A helical minibinder against a Rokubacteria methyltransferase-domain protein

The starting design is a 69-residue helical minibinder that lies across loops, strands and a helical face of its target, a methyltransferase small domain-containing protein from unclassified Candidatus Rokubacteria.

Target: MDDALKLQIDEWQGTIAHSIEQHPVPYLVKVRGLDYVMFPETFNPNYAKASLILLDNLGVRPGDTVLDPFTGSGADAIFAVLAGAARAVAIDKFTMPVLCAKYNAHRLGLGDRIDVRQGDALAALQPDEQFDLVVANPPFRPMNPESTVQAMMRDSAHATLRNFFAGVGRHLKPDGRMRIVFSNAGNLEYFHHLAGECGFASSTVAQTRFASDVIMEVYELTRTSRPTSPPAPAVVDVETDRLAQR

Starting binder: MKEKEKRKEYLDFLDDIVEFSKKTGDEEEFKKFYKKIKKAIKKGSKELFDKYNDEFLKTAKEFRKEIKK

Here is the predicted structure of the unmutated complex.
């Protein structure tokens, strides 16, 4: 990774982390016009262009069953149901995001249609659960997290991303698709390699920028005609804040 | 609403969230954060509460009735 790009990413993620820390109590915001109660230690989608571009590009079809395995505050699952999805399963690893998502789903009258779970992404699913649409905003940056706030944005050696791609195919209906946001703050080449290794074709459906060099893209991923083997682990740079392409 | 009254309403809301967490099965996990949030509510400045507190507190009071059903 270019040193100039690394500095822009450091500033971008530091600003997001600081913004989260400025809200030690619950507060009300508008997320794309919807009144939304944010809880402490929960990623606010208004703070990040990546979150907003995914939210604007969920690609919901009427009657979809939706999986949101990195739900954060629950916004993508809630907006998916408001856009016509029949139901959603929303998962987050951390307690405060899960409670935030449950609170807003119930407050909005959607508690019967949005099943919020605490767990590690696909591990929170029963083996036979399948979905029409998977929407995902995974942590991008291949660094070790040192706090709960950093864990919202960091994924050591892209292990979370790798595990997601290795397992998600069994949870996707035959005609199902995915909408995933990712950034060059992570290893985009590795992202597309994982998708291909796991049998997915990808196309870009939207793009935005934080700074001149930091890009975020929403990809639509669909099955190719041939399933493949689980992906190989990433080649890891000796430095903890960067993946080596070796 | 006066600052002390706003803090009381936030503390009451936090107690209501504990009750909600019982209904959702999240009580034990939420207790890990309960004291931290309560401390932040007690220490929070007027500026922390100013912009959206009254609108939030109205929303929280309406939902409080549904939590207790």

The binder's first helix runs from the target's V25 and P26 to its K102, Y103 and H106. The second covers the target's T95, M96, L99 and P40 and makes salt bridges to its K102 and E41. The third meets the target's P24 and V25, and the fourth reaches from the strand bearing Y27 and L28 to R107.

All structures and binding changes here are computed, not measured. Each candidate carries one replacement in the binder and is compared with the template, the best design so far.

We begin with F56M, in the fourth helix, where the phenylalanine rests against the target's P26, Y27, L28 and V37. The interaction is predicted to suffer. Methionine finds no lasting contact and the binder shifts, gaining hydrogen bonds to the target's Q22 but losing the salt bridge to its E41 and some packing on the target's Y103 and P40. A slender, flexible chain probably locates this patch less firmly than the ring.

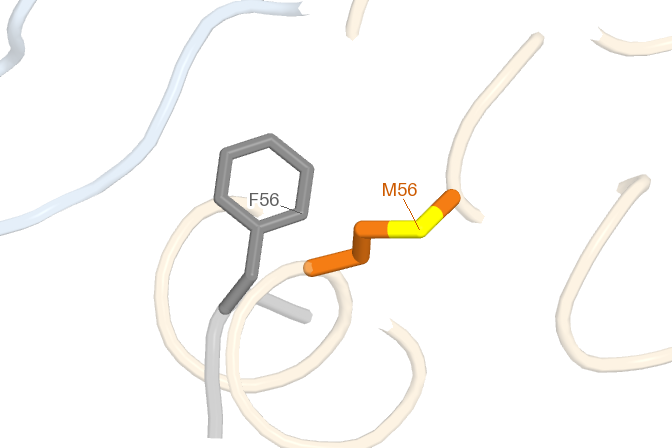
F56M, with the old binder laid onto the new pose and no target residue near enough to draw; close-ups show the old side chain in gray, the new in orange and target residues in blue. Only one of the repeated predictions is pictured each time, with dashes for its possible hydrogen bonds; the description keeps to bonds found in a majority of the models.

Y10S changes a first-helix tyrosine that leans on the target's V25 and hydrogen-bonds to the backbone of its P26. With this replacement, the target is expected to find the binder a far looser partner. No reliable placement emerges. Serine keeps a hydroxyl, but presumably cannot reach that backbone or cover the valine.

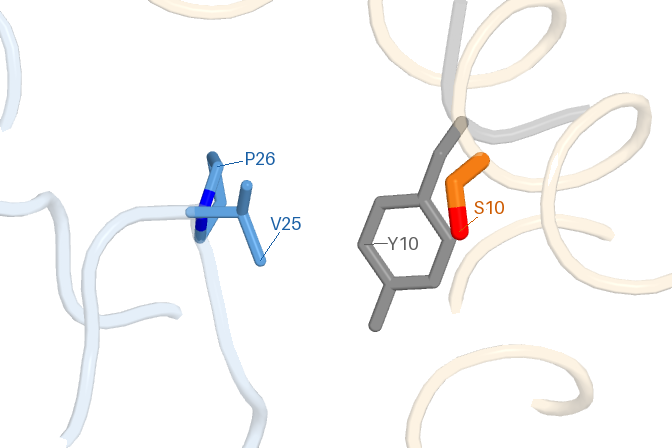
Y10S beside the target's V25 and P26.

One turn along, F13L replaces a ring that touches both P26 and Y103 of the target. Compared with the template, this candidate shows a large loss of predicted affinity, and its position on the target becomes uncertain. Leucine is still hydrophobic, so the reach or flat face of the ring may be what matters between proline and tyrosine.

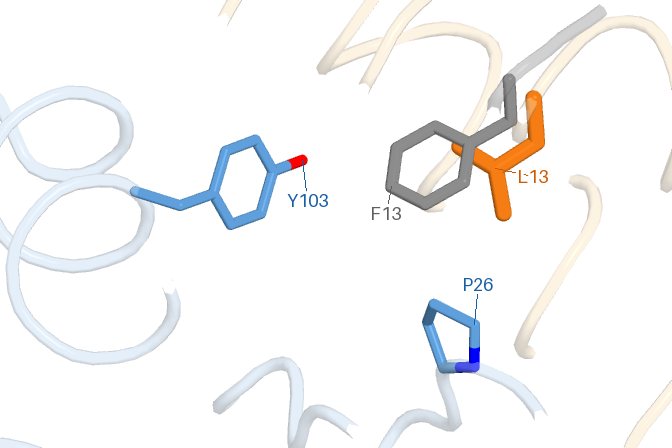
F13L with the target's P26 and Y103.

F56R returns to the phenylalanine on the target's P26, Y27, L28 and V37. Predicted affinity stands far below that of the template. Arginine makes no stable contact and the binder moves, again giving up the salt bridge to the target's E41 and contacts with its Y103 and P40. This largely nonpolar patch probably offers little to compensate a charged group for lost water.

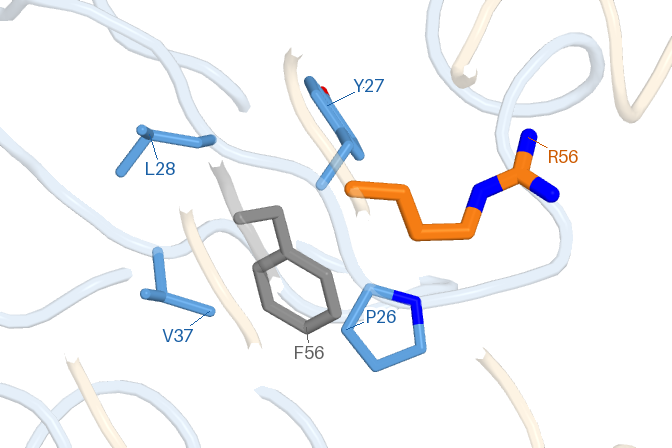
F56R with the target's P26, Y27, L28 and V37.

Next door, E55L changes a glutamate that only grazes the target's L28. The modelled interaction suffers badly, and the binder can no longer be placed with confidence. So light a contact does not explain so large an effect, though the position may need a polar side chain facing solvent.

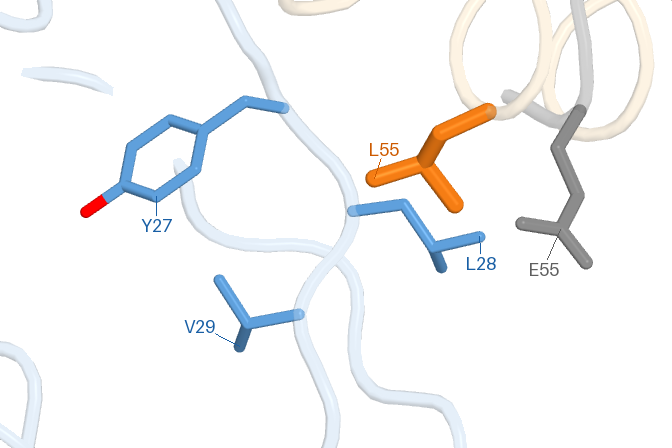
E55L laid onto the earlier design's pose, near the target's Y27, L28 and V29.

F56W puts a larger ring where phenylalanine meets the target's P26, Y27, L28 and V37. The target is predicted to find this candidate a looser partner. Of those residues, tryptophan keeps only Y27. The binder shifts, picking up contacts with the target's P26 and H106 while losing others with its Y27, Y103 and R107. The indole seems too bulky to sit in the original orientation.

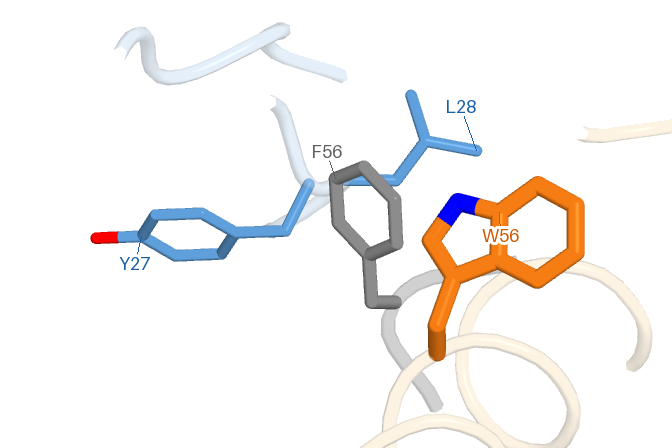
W56 of the F56W candidate near the target's Y27 and L28, with the old binder laid onto the new pose.

F20E alters the first-helix phenylalanine that lies against the target's K102, Y103 and H106. Relative to the template, the candidate shows a large loss of computed affinity, with no dependable binding arrangement. Glutamate could in principle pair with the lysine, but that apparently cannot replace a ring covering the aromatic neighbors and the lysine's hydrocarbon stem.

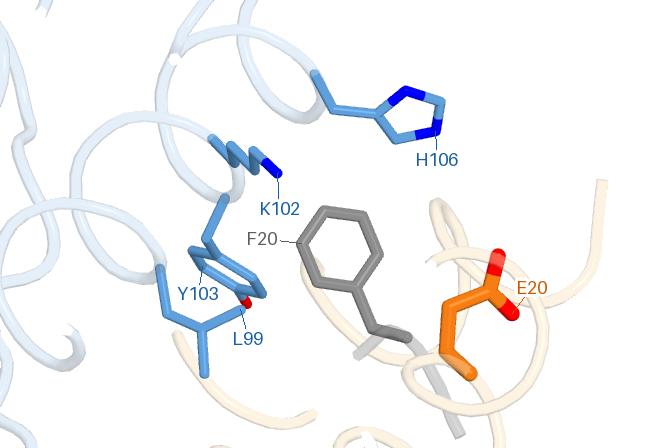
F20E laid onto the earlier design's pose, with the target's L99, K102, Y103 and H106.

E66K reverses a charge near the end of the fourth helix, where the glutamate has no persistent target contact. Predicted affinity stands above that of the template, so K66 is carried forward. The lysine just brushes the target's R107, and the binder's distant E29 gains a hydrogen bond to the target's T95. A lysine near an arginine is no obvious advantage, and the contacts leave the gain largely unexplained.

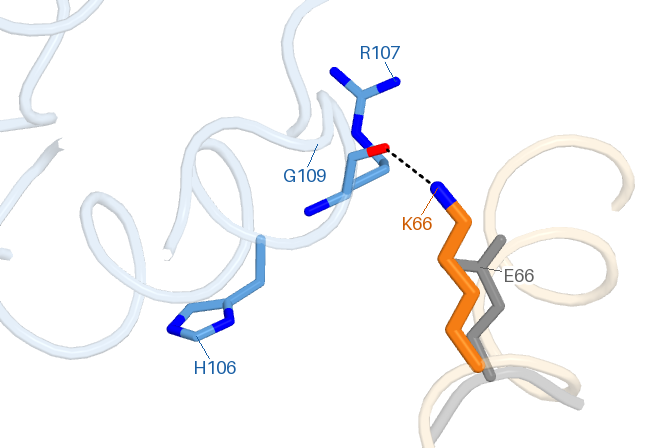
E66K near the target's H106, R107 and G109.

On this template, F13Q puts an amide in place of the ring between the target's P26 and Y103. The interaction is predicted to suffer. Glutamine holds neither residue, although the binder's K51 gains a hydrogen bond to the backbone of the target's Q22 and its Y52 meets the target's V25. As with leucine, the missing aromatic surface is the likely cause.

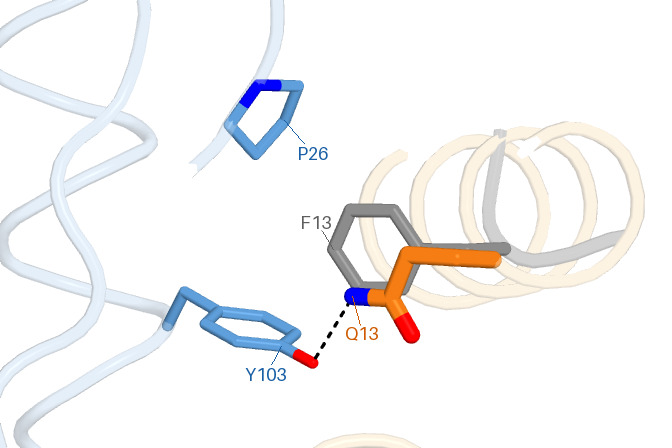
F13Q with the target's P26 and Y103.

D26T changes the second-helix aspartate that lies against the target's K102 and forms a salt bridge with it. The target is expected to find this a much looser partner. Threonine only skims the target's V98 and L99, and the hydrogen bond from the binder's E29 to the target's T95 disappears too. The charge pair probably helps hold this end of the helix down.

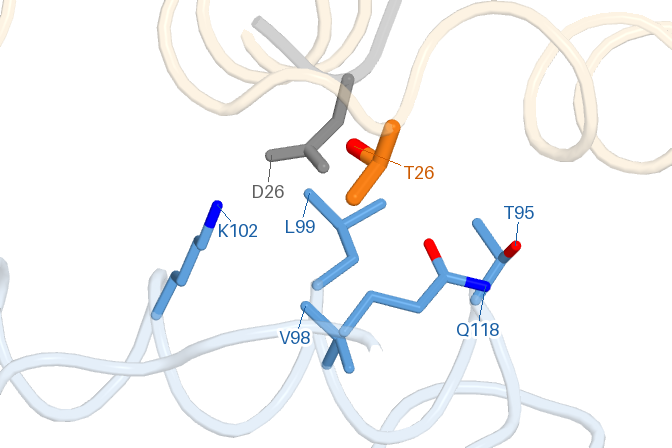
D26T among the target's T95, V98, L99, K102 and Q118.

E29D shortens the nearby glutamate, which touches and hydrogen-bonds to the target's T95. In comparison to the template, the candidate shows essentially no change in predicted affinity, and E29 stays. Aspartate makes only glancing contact with the target's T95 and Q118, suggesting that the hydrogen bond contributes little in itself.

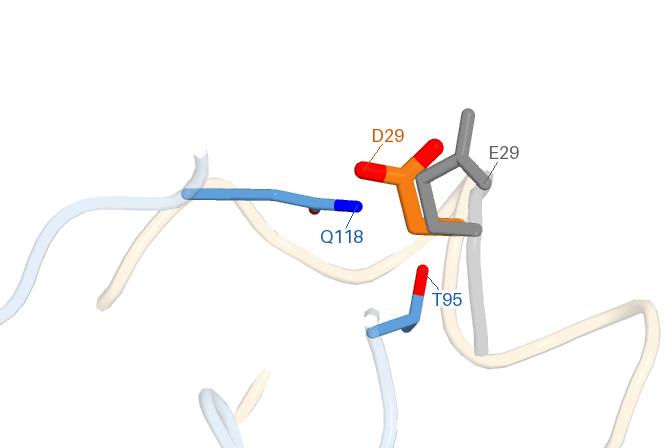
E29D with the target's T95 and Q118.

F56L offers a branched aliphatic side chain to the target's P26, Y27, L28 and V37 in place of phenylalanine. Modelled affinity stands above that of the template, which now becomes E66K/F56L. Leucine lets go of the proline but holds the other strand-side contacts, while the binder's I17 loses touch with the target's Y103. Given methionine, arginine and tryptophan, all tried before E66K, the patch seems to prefer a compact, fairly rigid hydrophobe, aromatic or not.

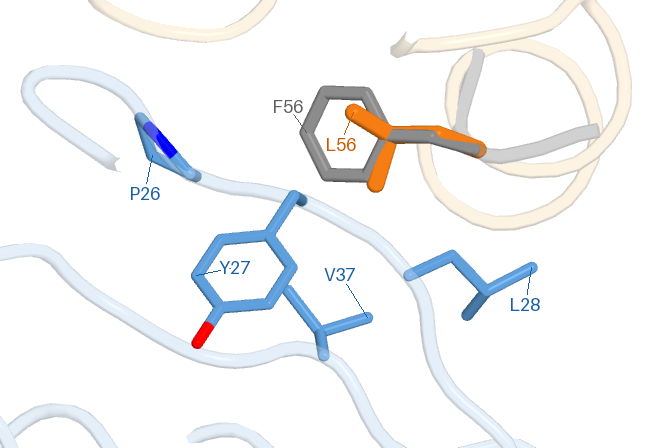
F56L with the target's P26, Y27, L28 and V37.

F13Q is now tried with L56 present, again replacing the ring on the target's P26 and Y103. The predicted interaction suffers here too. Glutamine makes only faint contact with both, and the binder's I17 returns to the target's Y103 without making up the difference. The preference for phenylalanine holds across templates, though the contacts do not say why leucine fared worse than glutamine.

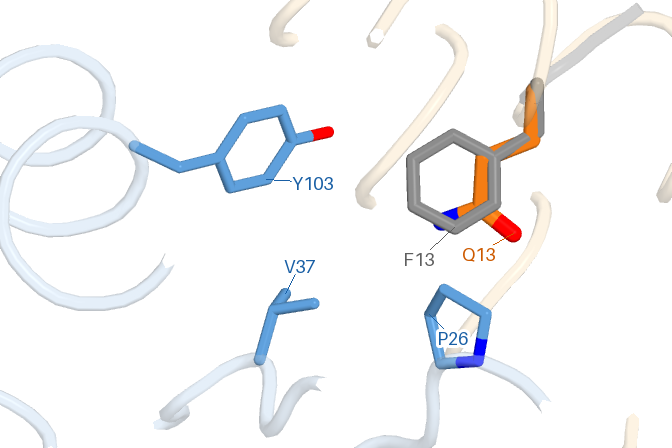
F13Q in the L56 background, with the target's P26, V37 and Y103.

T59I changes a fourth-helix threonine that rests against the target's R107. The target is predicted to find this candidate a tighter partner, and I59 joins the template. Isoleucine keeps that contact and extends to the target's L28 and D35. The binder's E55 also settles against the target's L28, though close to the like charge of its D35. The added nonpolar bulk probably fills a gap between the target's strands and helix.

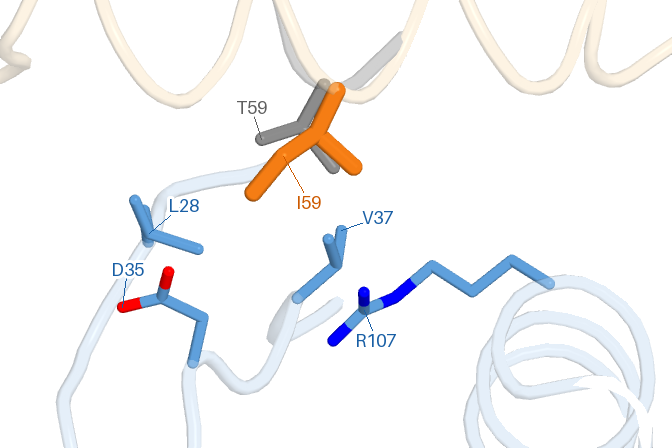
T59I with the target's L28, D35, V37 and R107.

I59R then replaces the isoleucine spanning the target's L28, D35 and R107. Against the template, it shows a large loss of predicted affinity. Arginine keeps the target's L28 and even forms a salt bridge with its D35, but loses its R107, and the binder's F30 leaves the target's M96. Repulsion between the arginines and poorer nonpolar filling may outweigh the new charge pair.

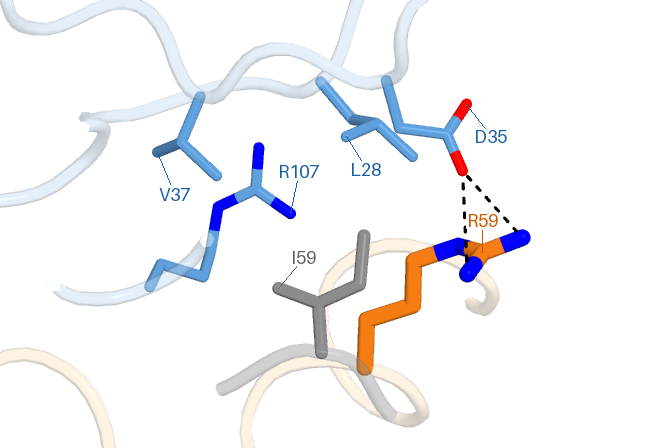
I59R with the target's L28, D35, V37 and R107.

I41M changes a second-helix isoleucine in contact with the target's V25. Computed affinity stands below that of the template. Methionine still meets the valine, but at the helix's other end the binder's T24 loses the target's K102, and its E29 loses the hydrogen bond to the target's T95. The longer chain may nudge the helix, though the local contact shows no clear cause.

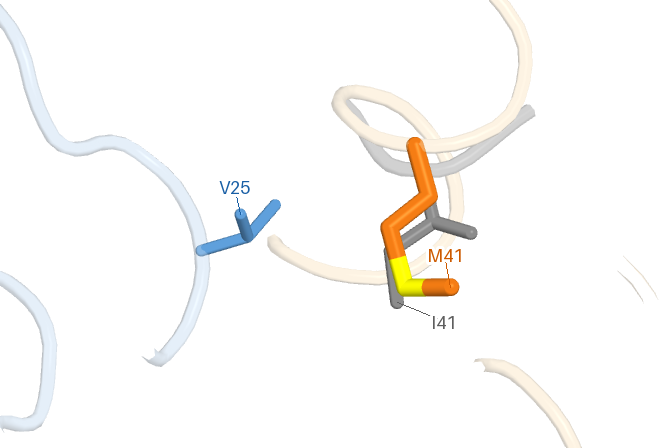
I41M beside the target's V25.

E55D shortens the glutamate that now lies against the target's L28 and near its D35. The predicted interaction is about unaffected, and E55 is retained. Aspartate makes only marginal contact with the leucine, so neither that packing nor the nearby like charge seems decisive, unless the two offset each other. Both acids are tolerated here, whereas leucine, on the starting design, was not.

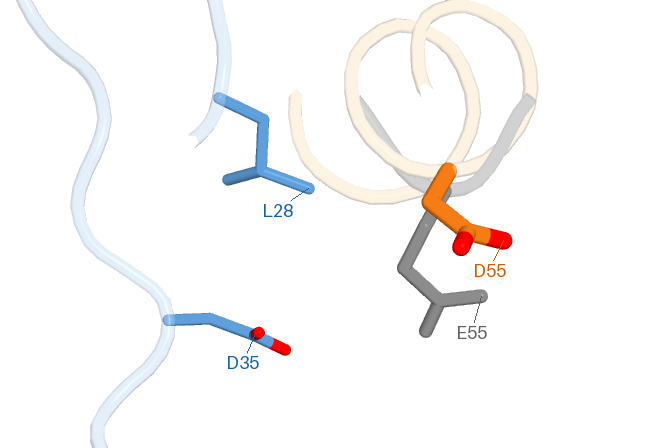
E55D with the target's L28 and D35.

I41V trims a carbon from the isoleucine on the target's V25. The target is expected to find this an essentially unchanged partner, so the template keeps I41. Valine preserves the contact, and the binder's L14 gains one with the target's P26. Taken with methionine, this suggests that a short, beta-branched side chain is enough.

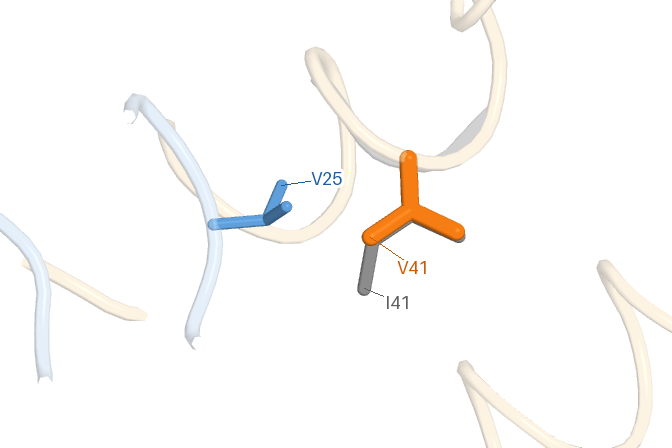
I41V beside the target's V25.

The best design overall is F56L/T59I/E66K, which has a confidently modelled interface and is predicted to bind far better than the start.

Final binder: MKEKEKRKEYLDFLDDIVEFSKKTGDEEEFKKFYKKIKKAIKKGSKELFDKYNDELLKIAKEFRKKIKK

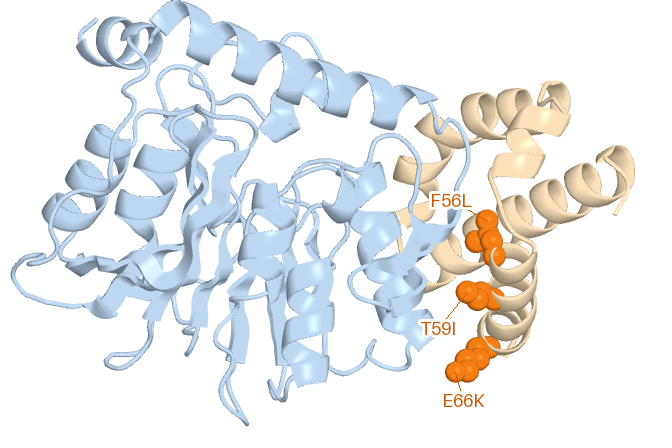
The final complex, with the target in pale blue, the binder in pale orange and the side chains that differ from the start as orange spheres.

For this target, the predictions favor a largely nonpolar interface with a well-placed charge pair. They favor phenylalanine at binder position 13, between the target's P26 and Y103, and at 20, against its K102, Y103 and H106, with the binder's D26 paired to that lysine. Along the fourth helix they favor compact hydrophobes: leucine at 56 for the target's Y27, L28 and V37, and isoleucine at 59 for its L28, D35 and R107. The binder's F30, F33, K36 and F63 also contribute contacts, but were never varied.

Either acid serves at binder positions 29 and 55, and isoleucine or valine at 41. Lysine is preferred to glutamate at 66 for unclear reasons. The binder's Y10 is worth keeping, since serine there was very costly in the starting design, although the tyrosine is not among the final design's main contacts. The predictions argue against removing the rings at 13 and 20 or the charge at 26, against leucine at 55, against methionine at 41 or 56 and tryptophan at 56, and against arginine at 56 or 59, even where it can make a salt bridge.